Client: A leucine in a loop of my target, a PIN domain-containing protein from Bacteroidota, touches several residues of my nanobody.

The target is: MGSRYLLDSNTVIDYVGELLPEPVAMTLDSMFNEELNISIVVYIEVLGFNGRIESMKRLQAFLDMGSIYYVNRIVALQTIAIRKKHKIKLPDAIIAATAMVHNFTLLTRNTSDFKKIEGLLIANPHEL

The starting nanobody is: EVQLVESGGGLVQAGGSLRLSCVASGISISDSRMAWYRQPPGNERDWVATINDEFSSIADSVKGRFTVSRDNAKNTLYLQMNSLEPEDTATYYCWDRRNKIWGQGTLVTVSS

Consultant: That is target Leu19, numbering each chain sequentially rather than by an antibody scheme. Every structure and outcome here is a computed prediction, not a measurement.

Client: I'm tempted to drop the mutant with R33L and S57R. Would I miss a better binder?

Consultant: In CDR1, binder Arg33 forms a salt bridge with target Glu18 but lies near target Arg58. In CDR2, Ser57 touches Leu19 and hydrogen-bonds to target Asp14 and Arg109. Drop it; predicted binding declines sharply. No reliable pose emerges. Arginine may crowd position 57, but either change could be responsible.

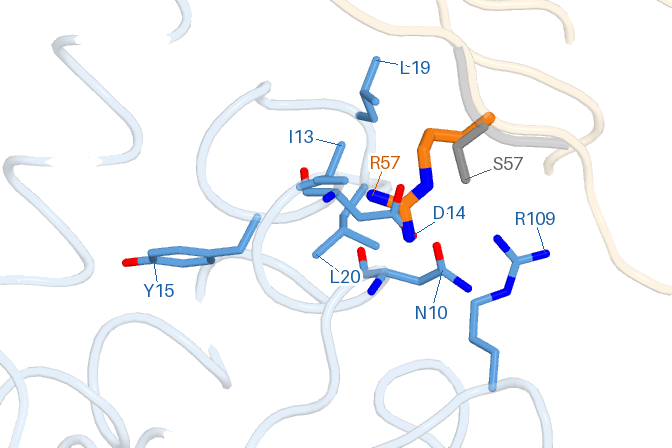
S57R overlaid on the earlier pose near target Asp14, Leu19 and Arg109, with the old side chain gray, the new orange and target residues blue. In every panel, a dashed line is a polar contact in that particular model; the text follows the consensus of the predictions, so the two can differ.

Client: What is the expected effect of D53E with I58T?

Consultant: In CDR2, Asp53 grazes target Arg52 and Ser55, while Ile58's backbone hydrogen-bonds to target Arg109. The pair is expected to enhance binding and becomes the reference. Thr58 keeps that bond, and Glu53 rests against Arg52. Its longer reach may help, though neither change is isolated.

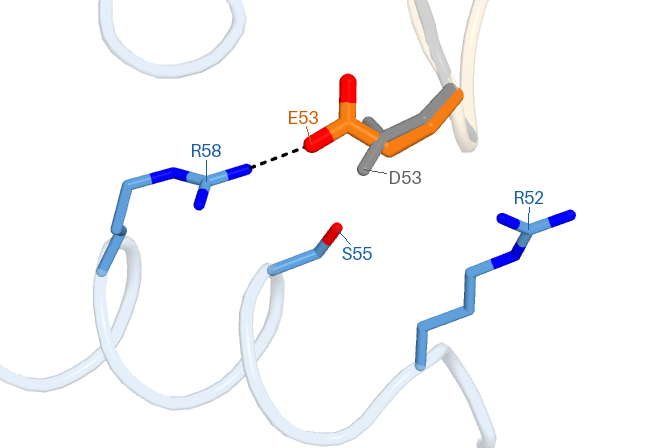
D53E beside target Arg52, Ser55 and Arg58.

Client: Assume R33I is introduced. Is binding predicted to drop?

Consultant: Binder Arg33 still pairs with target Glu18. Binding is predicted to rise, so this becomes the reference. Ile33 packs against Glu18, and binder Thr50 regains a hydrogen bond to the Leu19 backbone. Relieving repulsion from target Arg58 plausibly outweighs the lost salt bridge.

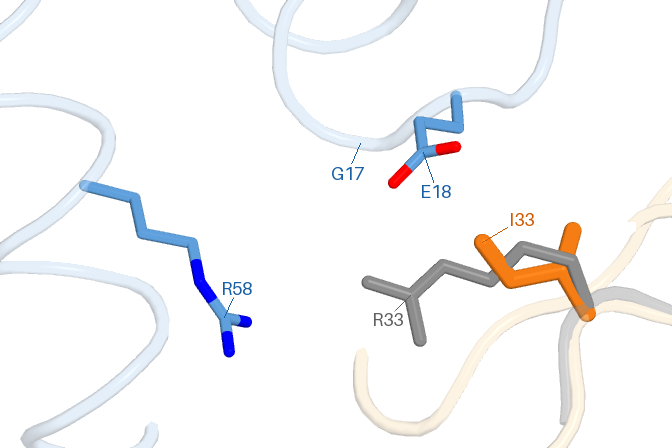
R33I beside target Gly17, Glu18 and Arg58.

Client: With E54S and F55L, would the binder hold on more firmly?

Consultant: In CDR2, Glu54 lies against target Phe49, Gly51 and Arg52, bonding to Arg52's backbone, while Phe55 meets target Ile13 and Phe49. The modelled hold is less firm. Ser54 has no lasting contact, Leu55 only brushes target Ile13 and Leu19, and binder Thr50's hydrogen bond goes. The smaller side chains probably leave this patch underfilled.

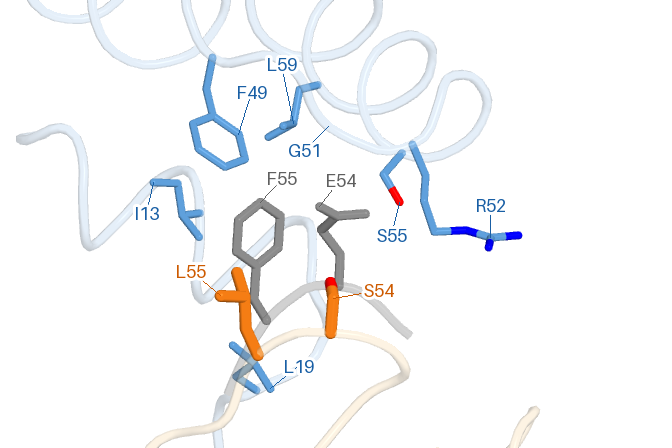
E54S and F55L near target Ile13, Phe49 and Arg52.

Client: Is K100T predicted to improve on the reference?

Consultant: Lys100, in CDR3, forms a salt bridge with target Glu22. The prediction is a step backward. Thr100 makes no stable contact, and binder Glu54 trades target Phe49 for a hydrogen bond to target Ser55. Losing the charge pair is the likely cost.

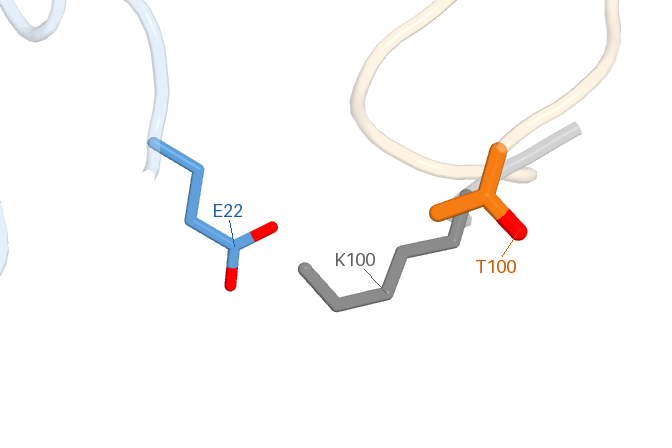
K100T beside target Glu22.

Client: True or false: N52D with R97S would favor binding.

Consultant: CDR2's Asn52 touches Leu19 and bonds to target Gly17's backbone. CDR3's Arg97 pairs with target Glu18 and bonds to target Leu20's backbone. False; the pair is predicted to disfavor binding strongly, leaving no dependable pose. Both changes make the binder more negative, which may suit this acidic stretch poorly.

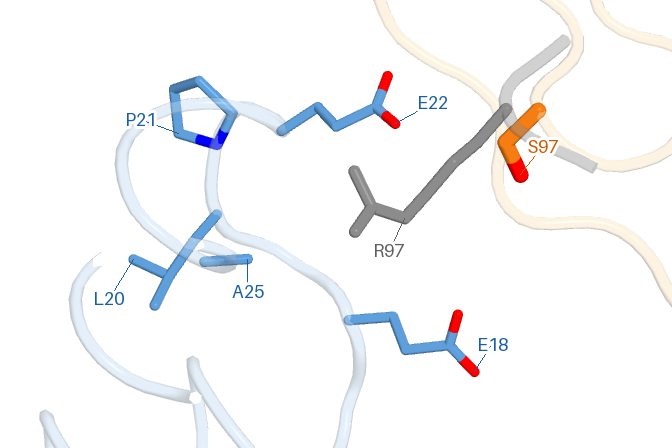
R97S overlaid on the earlier pose near target Glu18, Leu20 and Glu22.

Client: Would skipping I33Y mean missing a better binder?

Consultant: Binder Ile33 sits against target Glu18. No, skip it; predicted binding declines. Tyr33 touches Glu18 too, so the contacts don't explain the loss.

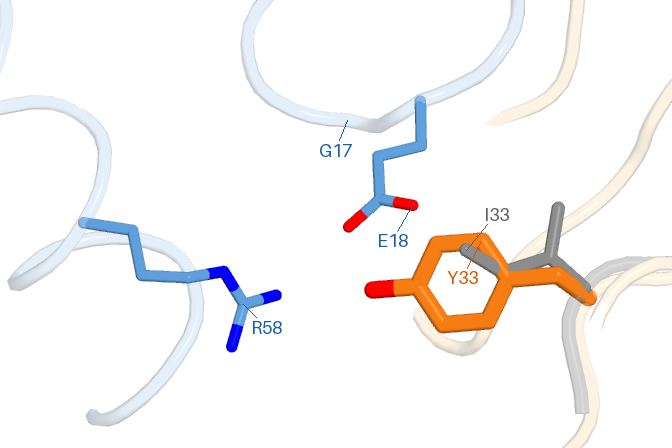
I33Y near target Gly17, Glu18 and Arg58.

Client: Briefly, what should I expect from S56T?

Consultant: Ser56, in CDR2, only skims Leu19. Essentially no effect is expected, and the reference stays. Thr56 is equally peripheral, so its extra methyl probably has little to engage.

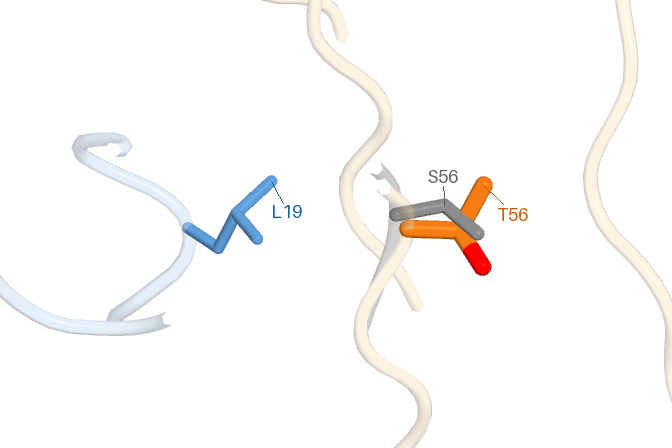
S56T beside target Leu19.

Client: Suppose I33M goes in. Does predicted binding fall?

Consultant: This again replaces the binder isoleucine resting on target Glu18. Yes, it is predicted to fall steeply, with no trustworthy pose. Hydrophobicity alone seems insufficient here; isoleucine's compact, branched shape may matter.

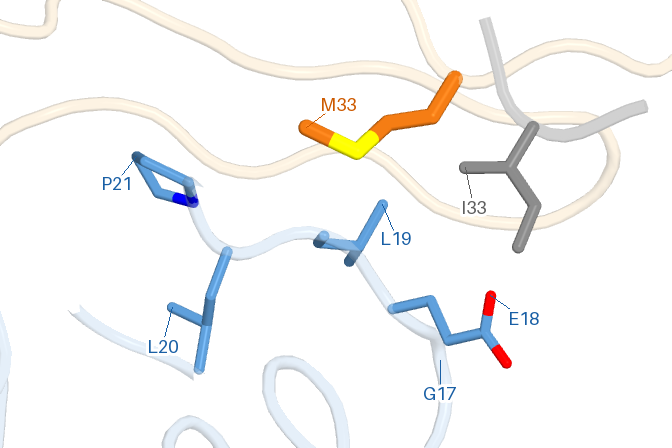
I33M near target Gly17, Glu18 and Leu19.

Client: Would T58Y with K100N give a firmer hold?

Consultant: Binder Thr58 bonds through its backbone to target Arg109, and binder Lys100 pairs with target Glu22. No, the predicted hold is weaker. Tyr58 keeps its bond, but Asn100 loses the salt bridge. Binder Glu54 shifts as with K100T, and binder Thr50 loses its hydrogen bond. The resemblance to K100T points toward the missing lysine.

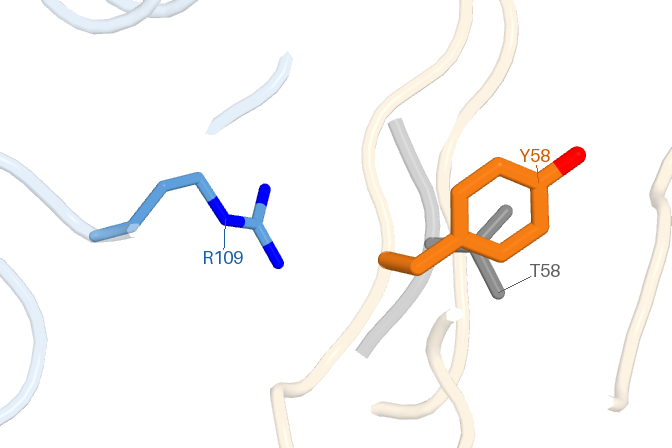
T58Y beside target Arg109.

Client: Is the mutant with I29D and S32P an improvement?

Consultant: Neither Ile29 nor Ser32, both in CDR1, touches the target consistently. Yes, it is a predicted improvement and the new reference. Asp29 and Pro32 make no lasting contact either, so the contacts offer no explanation. Proline might stiffen the loop, but that is conjecture.

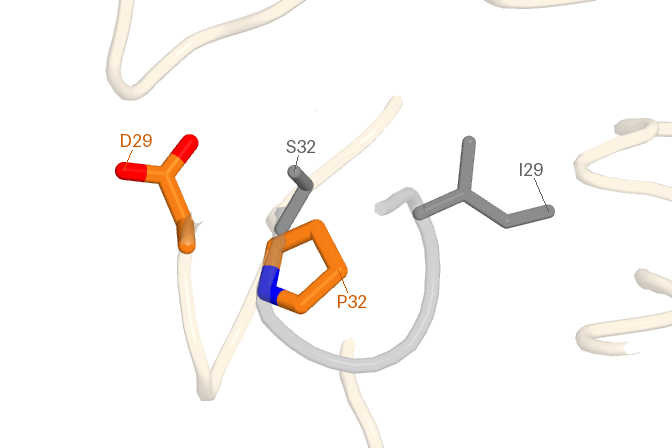
I29D and S32P, with the old binder overlaid on the new pose and no target residue close enough to draw.

Client: True or false: T50N with E54D would favor binding.

Consultant: In CDR2, Thr50 touches Leu19, and Glu54 now spans target Phe49, Gly51, Arg52 and Ser55. False; computed binding is far worse. Asn50 adds a hydrogen bond to Leu19's backbone, Asp54 one to Ser55, and binder Arg97 one to target Glu18's backbone. However, the shorter Asp54 no longer packs against Phe49 or Ser55. Extra hydrogen bonds may not repay lost packing, though the two changes aren't separated.

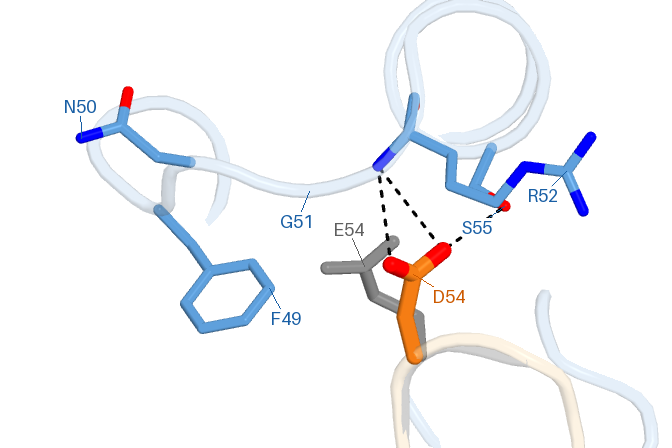
E54D near target Phe49, Gly51, Arg52 and Ser55.

Client: Assume E53K and S57N are introduced. Is binding predicted to drop?

Consultant: Binder Glu53 now only grazes target Arg52, while binder Ser57 touches Leu19 and bonds to target Arg109. Yes, a drop is predicted. Asn57 keeps those contacts, adding packing against target Asp14 and a bond to Leu19's backbone. But Lys53 puts positive charge against Arg52, and binder Glu54 loses target Ser55. Repulsion may outweigh the gains.

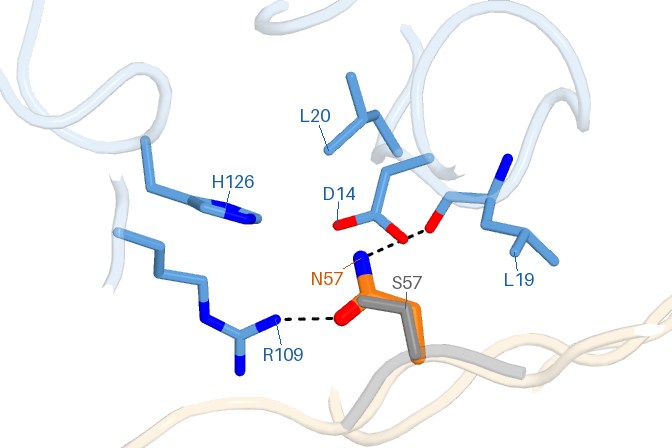
S57N near target Asp14, Leu19 and Arg109.

Client: Would I51L tighten the grip?

Consultant: Ile51, in CDR2, hardly reaches Leu19. No, the modelled grip is about as firm as before, and the reference stands. Leu51 is just as marginal, which probably explains the indifference.

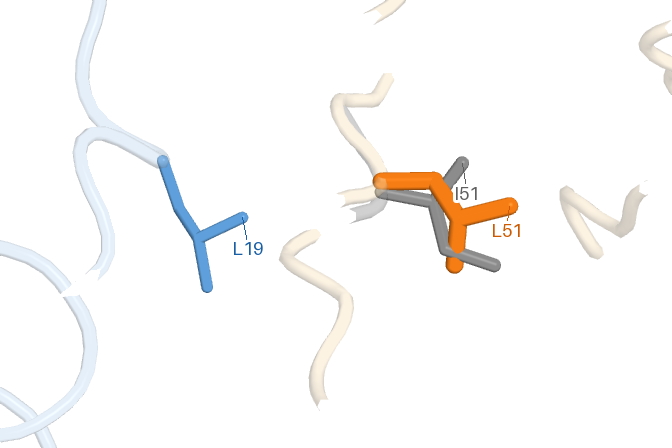
I51L beside target Leu19.

Client: Does I33K with R97F improve on the reference?

Consultant: Binder Ile33 meets target Glu18, and binder Arg97 bonds to target Leu20's backbone. No, it is a large predicted step backward, without a credible pose. Lysine may restore repulsion from target Arg58, and phenylalanine's side chain cannot make that hydrogen bond. Either could contribute.

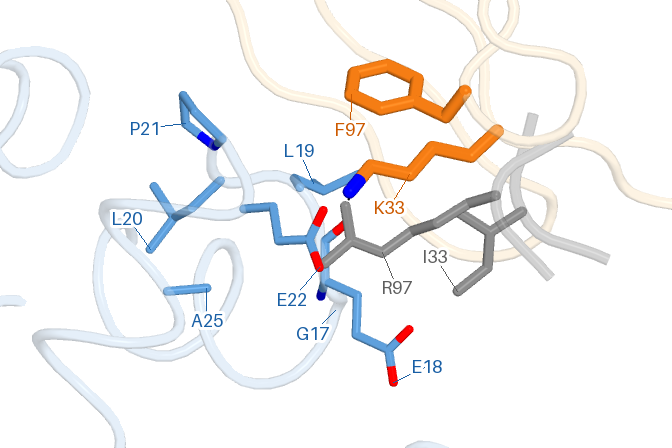
I33K and R97F near target Glu18, Leu20 and Glu22.

Client: If I drop T50I, do I miss a better binder?

Consultant: Binder Thr50 lies against Leu19. No, drop it; predicted binding declines. Ile50 reaches target Leu19, Leu20 and Pro21, but binder Glu54 loses its packing against target Phe49 and Ser55, while gaining a hydrogen bond to Ser55. The added bulk may nudge CDR2 out of place.

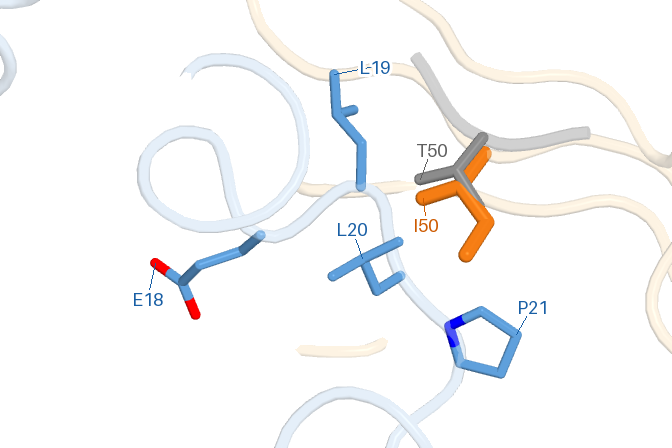
T50I near target Leu19, Leu20 and Pro21.

Client: Which design comes out best overall?

Consultant: The one carrying I29D, S32P, R33I, D53E and I58T. It is predicted to bind far better than the start, with a confidently modelled interface.

Its sequence is: EVQLVESGGGLVQAGGSLRLSCVASGISDSDPIMAWYRQPPGNERDWVATINEEFSSTADSVKGRFTVSRDNAKNTLYLQMNSLEPEDTATYYCWDRRNKIWGQGTLVTVSS

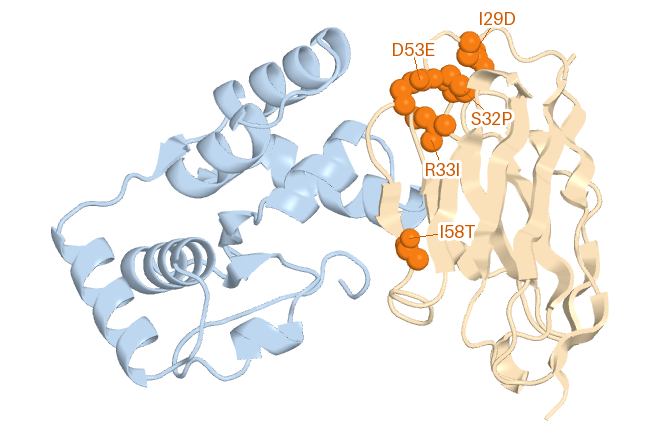
The final complex, with the target pale blue, the binder pale orange and side chains that differ from the start as orange spheres.

Client: So what does this target want from a binder?

Consultant: The predictions favor small polar binder residues around target Leu19: Thr50, Asn52 and Ser57. Beside them, they favor the long Glu54 and aromatic Phe55 covering target Phe49. At binder position 33, isoleucine fares best of the residues tried.

They also favor a positive CDR3. In the final model, binder Lys100 pairs with target Glu22, binder Arg98 pairs with target Glu18, and binder Arg97 bonds to target Leu20's backbone. Framework Trp47 covers target Pro21 and His126, and framework Asp60 pairs with target Arg109, though neither is varied. Binder Asp29 with Pro32, and Glu53 with Thr58, are supported only as pairs.

The predictions argue against removing CDR3's positive charges, shrinking binder positions 54 and 55, adding bulk at 50, or placing positive charge near target Arg52 and Arg58. They tend to favor preserving the packing around Phe49 over collecting extra hydrogen bonds.